A leucine on a helix of ferrous iron transport protein A, from Coprothermobacter, sits at the centre of this target site, offering a hydrophobic surface amid charged neighbours. All structures and binding effects described here are inferred by computation, and none has been measured.

Target sequence: MTGKTETCYSFTVQTLNVHLSDLREGTTAKVRSIVGPKWFRERILELGLLPGITVTVVKKTPLGGPVVVEFLTQRLALSRKEAHWIHVDVLS

Starting minibinder, 65 residues: SHRATVARLYRLLVIAFRVKSKKIKLRILQEVKDIAREGMKNPQYYNQYKFLLEIAEDKEKEANA

Computed backbone of the complex, before any changes:
Amino acid sequence: MTGKTETCYSFTVQTLNVHLSDLREGTTAKVRSIVGPKWFRERILELGLLPGITVTVVKKTPLGGPVVVEFLTQRLALSRKEAHWIHVDVLS
Amino acid sequence: SHRATVARLYRLLVIAFRVKSKKIKLRILQEVKDIAREGMKNPQYYNQYKFLLEIAEDKEKEANA
């Protein structure tokens, strides 16, 4: 589903598939789902990032470099590929 | 509440990652799987429970390999 909302006031309701890698610096989102290989999903779980957690993009390194996110008062650097495996619902 | 249950399953998985005893690890993982499967019946928490279930299943396969 795309930008065919019935009204003018939200694209962010429900049906968008947004990856954490797609967010601009300063965007806050809620994790919807996490995919990718077993090693990644286990690492993300151990760090306390799982569906339902709110995450903020604090820095995107230029030229496809890492994305730094903040959640639960800690920061985590993710490659763009890793951030792509995290699906989110944008809150702001 | 499902929120508290998800938090409990998360903590159980972290414990299971660190436990050295295969027997204890598999018991914890089975508990996580059973509760997560039941929790997936709630659409609002489906993604949380599915994520936890998949990790428990993968870890179980790893422990039995």

That leucine is the target's Leu45. The binder surrounds it with Tyr10, Leu13 and Phe17 from helix 1 and with Phe51 and Ile55 from helix 3. Nearby, the target presents Lys38, Arg41, Glu42 and Glu46, followed by a loop running from Gly48 to Pro51.

## Mutant 1: Q48Y and K59Y

On binder helix 3, Gln48 rests against the target's Pro51, and Lys59 forms a salt bridge with its Glu42. What happens when both become tyrosine?

Computed binding goes down sharply, and no reliable bound arrangement emerges. Losing the salt bridge or crowding the loop could be responsible, but the two replacements cannot be judged separately. The start remains the running best.

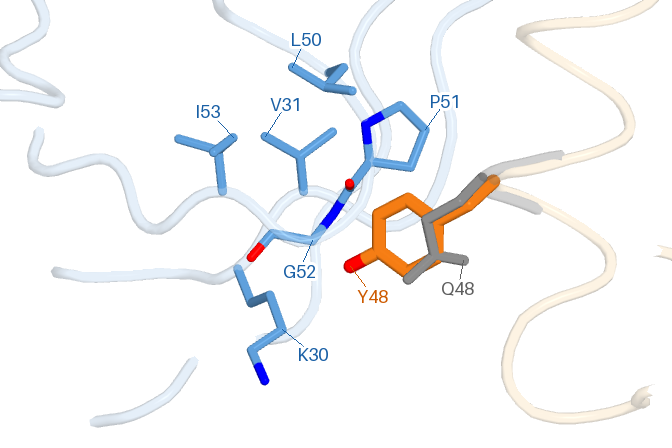
Q48Y is overlaid on the earlier design's pose near target Leu50, Pro51 and Gly52, with the old side chain gray, the new one orange and target residues blue. Throughout, dashed lines are the polar contacts of just the one model drawn; some don't hold up in repeat predictions, and the text doesn't count them.

## Mutant 2: L52F

The binder's Leu52, on helix 3, only grazes target Leu45. How does a larger phenylalanine fare here?

It is predicted to be very harmful and is dropped. The binder cannot be placed with confidence, so no contacts explain the loss, though this particular ring may fit poorly.

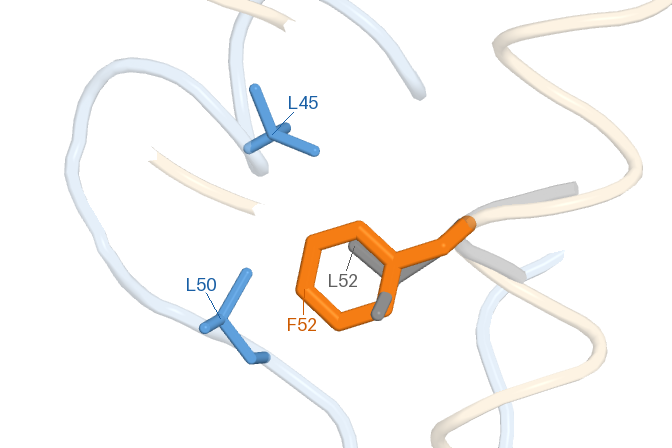
L52F is shown beside target Leu45 and Leu50.

## Mutant 3: Y10R

Tyr10, on binder helix 1, lies against the target's Leu45 and Gly48. What follows from exchanging it for arginine?

Computed binding goes up greatly, and this mutant becomes the running best. Arg10 keeps those contacts and adds hydrogen bonds to the backbone of target Leu45 and Glu46, while binder Val14 comes to rest on Glu46. Carbonyl oxygens at the end of a helix often lack partners, and arginine's positive, hydrogen-donating tip probably suits them.

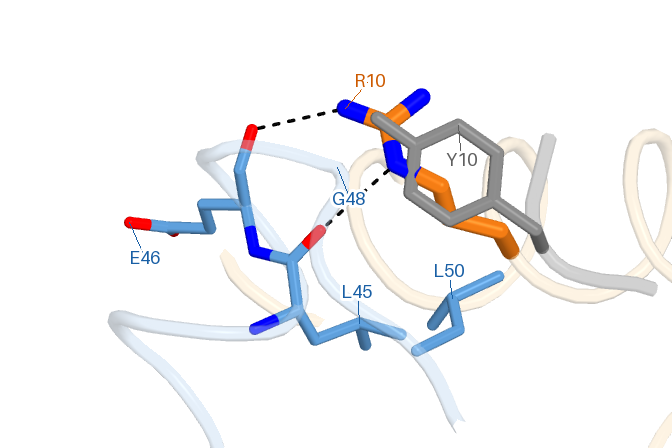
Y10R is shown with target Leu45, Glu46, Gly48 and Leu50.

## Mutant 4: R3Q and V14I

On binder helix 1, Arg3 has no lasting contact with the target, while Val14 touches its Glu46. What do glutamine at 3 and isoleucine at 14 do together?

The pair is predicted to be helpful, and both join Arg10 in the running best. Gln3 likewise makes no lasting contact, and Ile14 still touches Glu46. Isoleucine may fill the space better or favor the helix more than valine, but neither replacement can be credited alone.

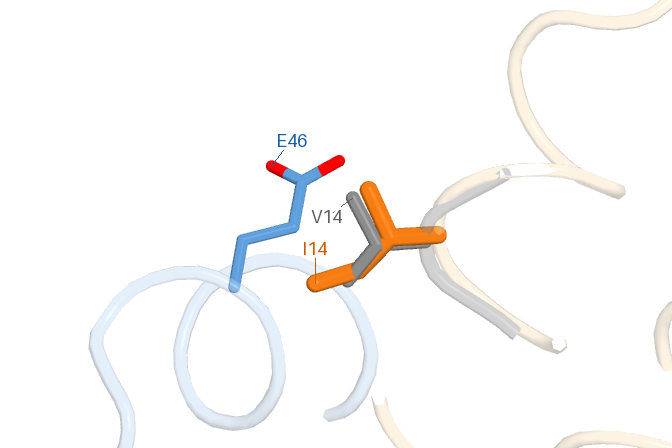
V14I is shown next to target Glu46.

## Mutant 5: R10Y

Binder Arg10 leans on target Leu45 and hydrogen-bonds to the backbone of Leu45 and Glu46. With Gln3 and Ile14 in place, what does returning to tyrosine do?

Computed binding goes down, so Arg10 stays. Tyr10 contacts Leu45 and Gly48 and bonds to the Leu45 backbone, but the bond to Glu46 is missing, and binder Ile55 loses touch with target Arg41. This agrees with the idea that arginine satisfies the helix end more fully than a hydroxyl can.

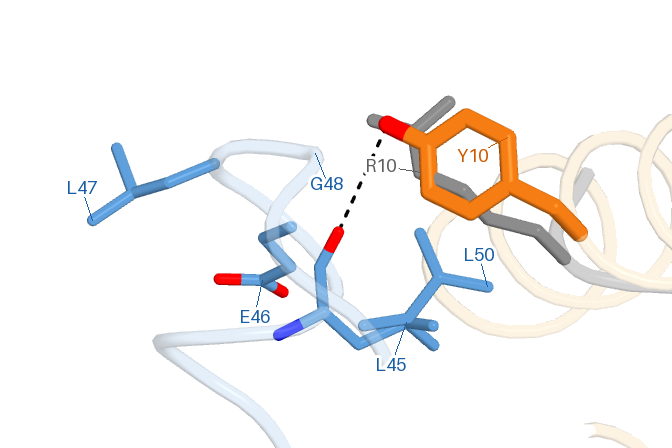
R10Y is shown among target Leu45, Glu46, Leu47, Gly48 and Leu50.

## Mutant 6: I55E

Ile55, on binder helix 3, sits against the target's Arg41 and Leu45. How does glutamate compare?

The replacement is predicted to be strongly harmful and is not kept. Glu55 retains both contacts and forms a salt bridge with Arg41, but it also lies near the negative target Glu42. Binder Ile14 gains contact with Leu45, while binder Phe17, Asn47 and Phe51 lose their links to target Glu46, Arg32 and Arg41, respectively. Repulsion and the cost of burying a charge probably outweigh the new bridge.

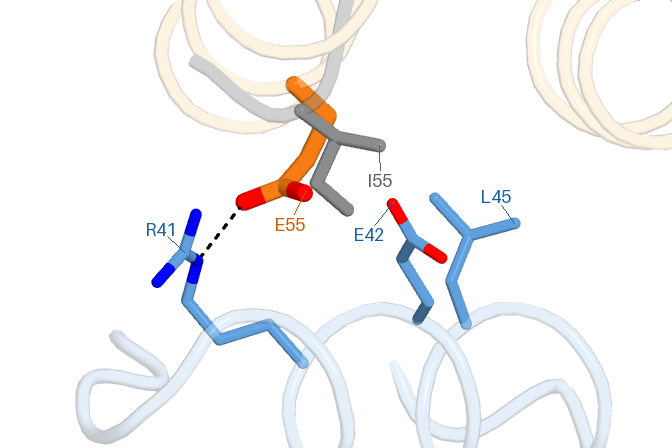
I55E is shown with target Arg41, Glu42 and Leu45.

## Mutant 7: F17W

From binder helix 1, Phe17 spans the target's Glu42, Leu45 and Glu46. What is the effect of tryptophan's broader ring?

Computed binding goes down steeply, and Phe17 is retained. Trp17 touches the glutamates but no longer Leu45, and binder Ile14 parts from Glu46. The larger ring seems unable to settle where phenylalanine does, giving up the hydrophobic centre of the site.

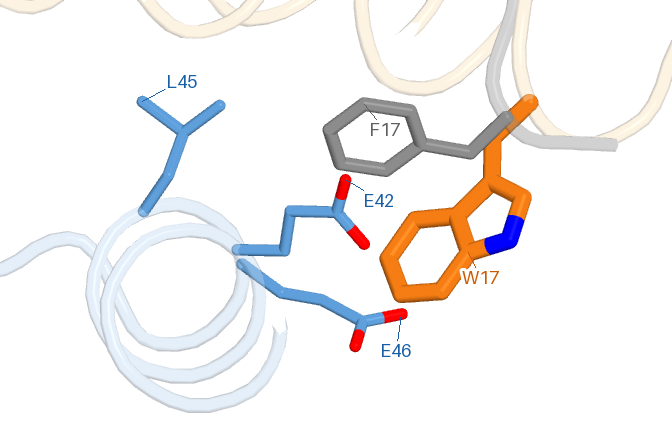
F17W is shown against target Glu42, Leu45 and Glu46.

## Mutant 8: I14K and D58H

Binder Ile14 contacts target Glu46, while Asp58, on helix 3, touches target Lys38 and forms a salt bridge with Arg41. What if they become lysine and histidine, respectively?

Together they are predicted to be very harmful, and neither is kept. The complex has no dependable modelled geometry. Histidine removes the negative charge that pairs with Arg41, which is a plausible cause, although Lys14 may also contribute.

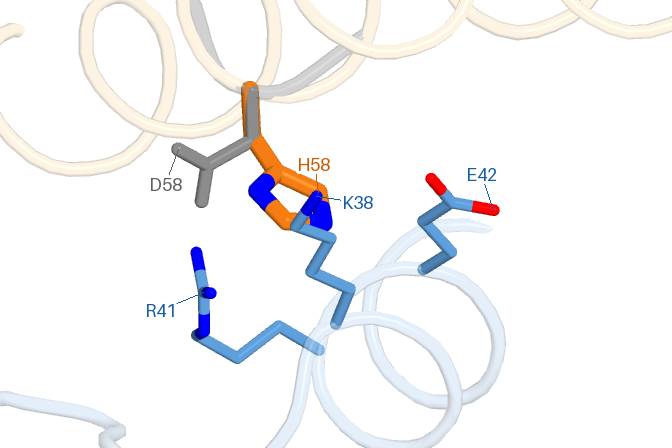
D58H is overlaid on the earlier design's pose beside target Lys38, Arg41 and Glu42.

## Mutant 9: D58Y

Binder Asp58 again starts out against the target's positive Lys38 and Arg41. What does tyrosine do here as the sole replacement?

Computed binding goes down by a wide margin, leaving Asp58 in place. The new contacts cannot be read because the binder's placement is uncertain. Tyrosine, like histidine, trades a small acid for a ring, suggesting that this position benefits from negative charge, compactness or both.

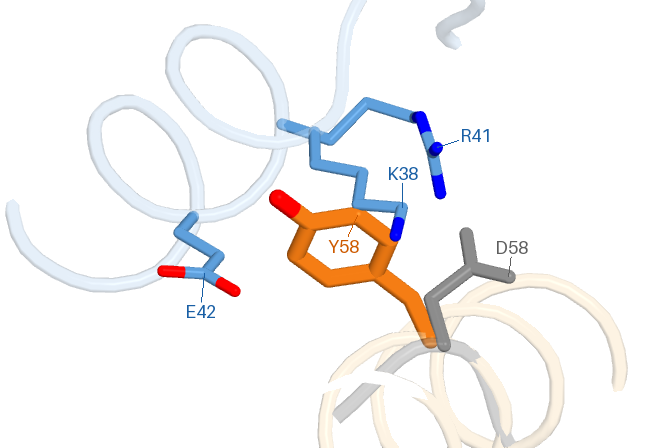
D58Y is overlaid on the earlier design's pose near target Lys38, Arg41 and Glu42.

## Mutant 10: L13Y

Leu13, on binder helix 1, makes a hydrophobic contact with target Leu45. How does tyrosine serve in its place?

It is predicted to be severely harmful and is set aside. No trustworthy bound structure results, so the cause is uncertain, but a long, rigid ring with a polar tip may not fit the space that leucine fills.

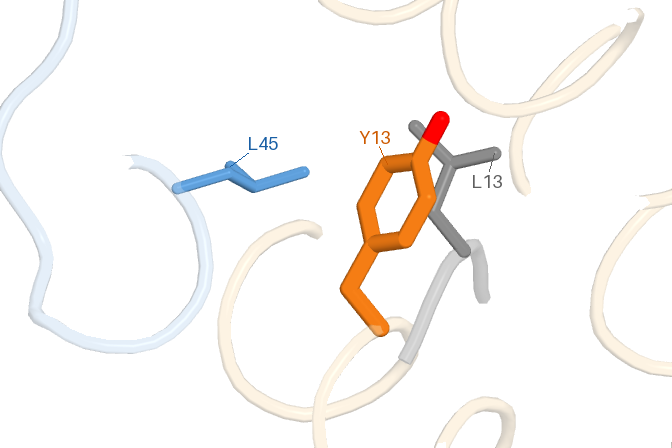
L13Y is shown beside target Leu45.

## Mutant 11: L13D

What if the same binder Leu13, resting on target Leu45, instead becomes a small, charged aspartate?

Computed binding goes down heavily, and Leu13 stays. Asp13 still reaches Leu45, while binder Ile55 loses contact with target Arg41. A carboxylate beside leucine probably sheds water with little compensation. Taken with the tyrosine mutant, this suggests that both size and hydrophobicity matter here.

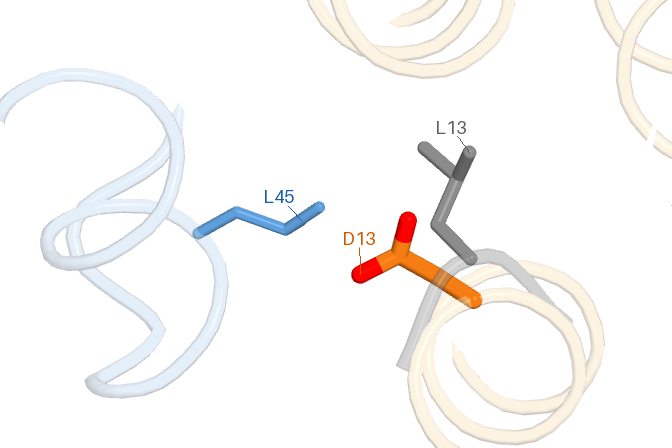
L13D is shown next to target Leu45.

## Mutant 12: N47D

Asn47, on binder helix 3, hydrogen-bonds to the backbone of Arg32 in a target strand. What does the similarly shaped aspartate change?

The replacement is predicted to be harmless, with no clear gain, so the running best is unchanged. Asp47 loses the hydrogen bond and only brushes target Arg32 and Pro51. That bond may contribute little, or attraction to the arginine may offset its loss.

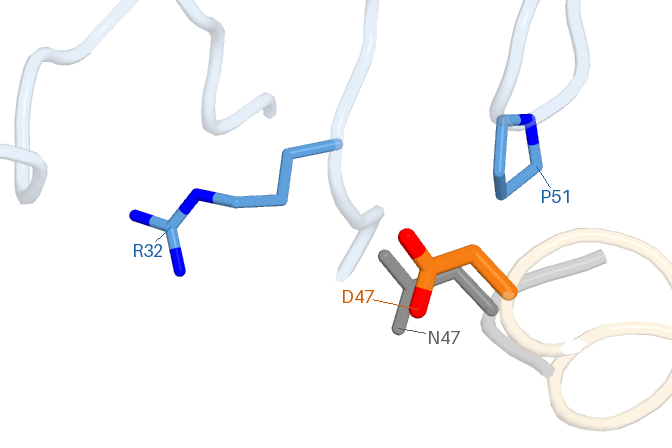
N47D is shown with target Arg32 and Pro51.

## Mutant 13: Q48V

Binder Gln48 lies against Pro51 in the target's loop. How does the shorter, nonpolar valine compare?

Computed binding goes up, and Val48 enters the running best. It touches the same Pro51, so the contacts alone do not explain the gain. A compact hydrocarbon may match the proline ring better than a flexible, polar glutamine. The earlier tyrosine says little about this position, since it came with K59Y.

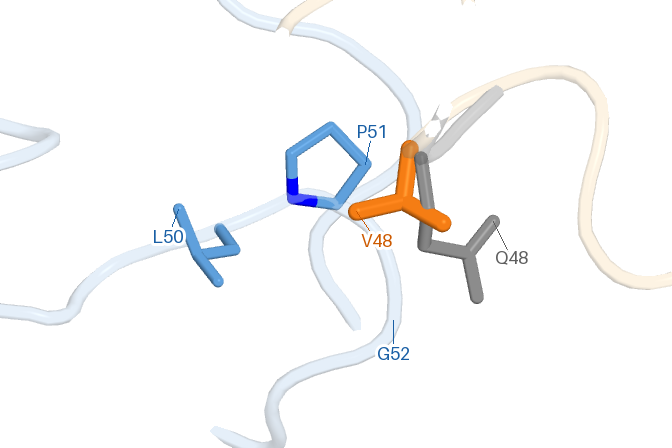
Q48V is shown near target Leu50, Pro51 and Gly52.

## Mutant 14: N47D beside Val48

Binder Asn47 still bonds to the backbone of target Arg32. How does aspartate fare with valine now next door?

Computed binding stays about level, and Asn47 is retained. This time Asp47 forms a salt bridge with Arg32, and binder Val48 gains contact with target Leu50. Exchanging one polar interaction for another probably brings little where water can compete for both.

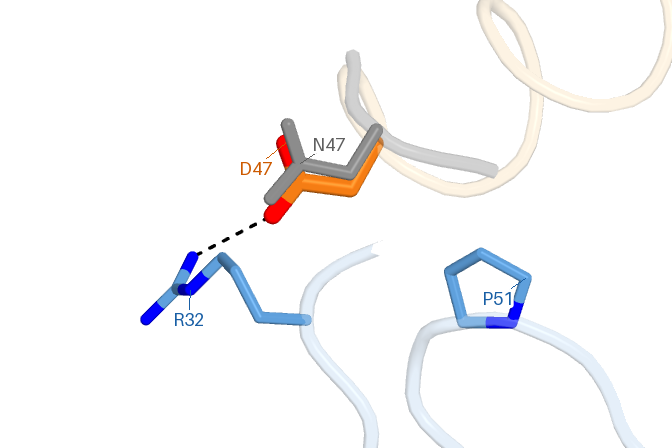
N47D is shown beside target Arg32 and Pro51.

## Mutant 15: F17R and D58N

Binder Phe17 covers target Glu42, Leu45 and Glu46, while binder Asp58 touches Lys38 and pairs with Arg41. What results from arginine at 17 and asparagine at 58?

The combination is predicted to be harmful and is not carried forward. Arg17 forms a salt bridge with Glu46 but gives up the ring's packing, and Asn58 keeps Lys38 but loses the bridge to Arg41. Binder Val48 gains target Leu50, while Ile55 parts from Arg41. Either replacement could account for the decline.

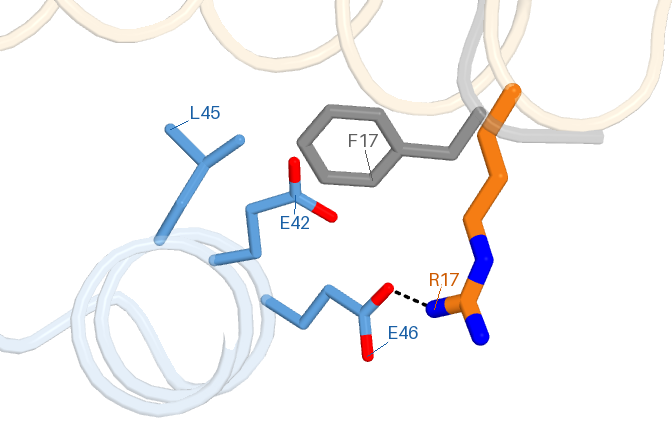
F17R is shown with target Glu42, Leu45 and Glu46.

## Mutant 16: L52H

Binder Leu52 makes only glancing contact with target Leu45. What does histidine do here?

It is predicted to be harmless but no better, so Leu52 remains. His52 nestles against target Leu45 and Leu50, and the cost of shielding a polar ring may cancel that added packing. Histidine is smaller than phenylalanine, which might explain their different outcomes, although the surrounding designs also differ.

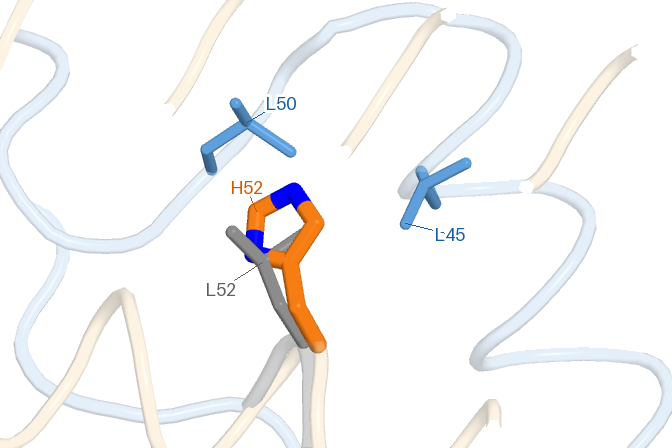
L52H is shown beside target Leu45 and Leu50.

## What the target favors

The best design overall is mutant 13, carrying R3Q, Y10R, V14I and Q48V. Its computed binding is far better than the start's, and its interface is modelled with confidence.

Its sequence: SHQATVARLRRLLIIAFRVKSKKIKLRILQEVKDIAREGMKNPQYYNVYKFLLEIAEDKEKEANA

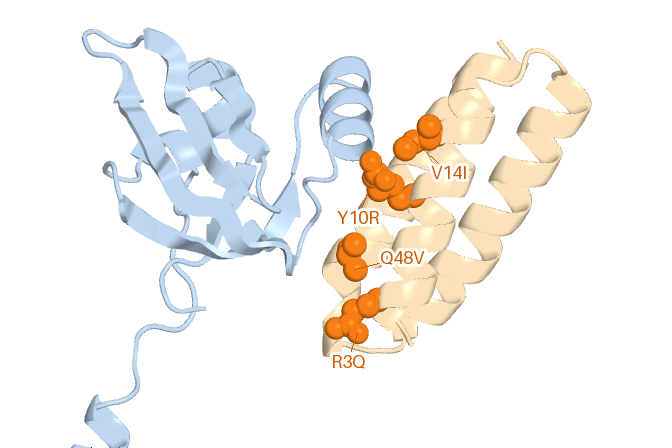
The whole final complex is shown with the target pale blue, the binder pale orange and the side chains that differ from the start as orange spheres.

The predictions favor a hydrophobic collar around target Leu45, made of binder Leu13, Phe17, Phe51 and Ile55. Phe51 also reaches target Ile34, Arg41, Leu50 and Pro51, though no mutant tests it. Beside this collar, they favor arginine at binder position 10 to bond with the backbone at the end of the target helix, and a compact nonpolar residue at 48 against Pro51. Isoleucine at 14, against target Glu46, is supported only together with R3Q.

The best design also matches charges, with binder Asp58 opposite target Lys38 and Arg41, and binder Lys59 opposite Glu42, although Lys59 is never varied alone. Binder position 47 accepts asparagine or aspartate, and 52 accepts leucine or histidine.

The predictions disfavor acids at 13 and 55, tyrosine at 13 and 58, tryptophan at 17 and phenylalanine at 52. On this surface, an added salt bridge appears to be a poor trade for well-fitted packing around Leu45.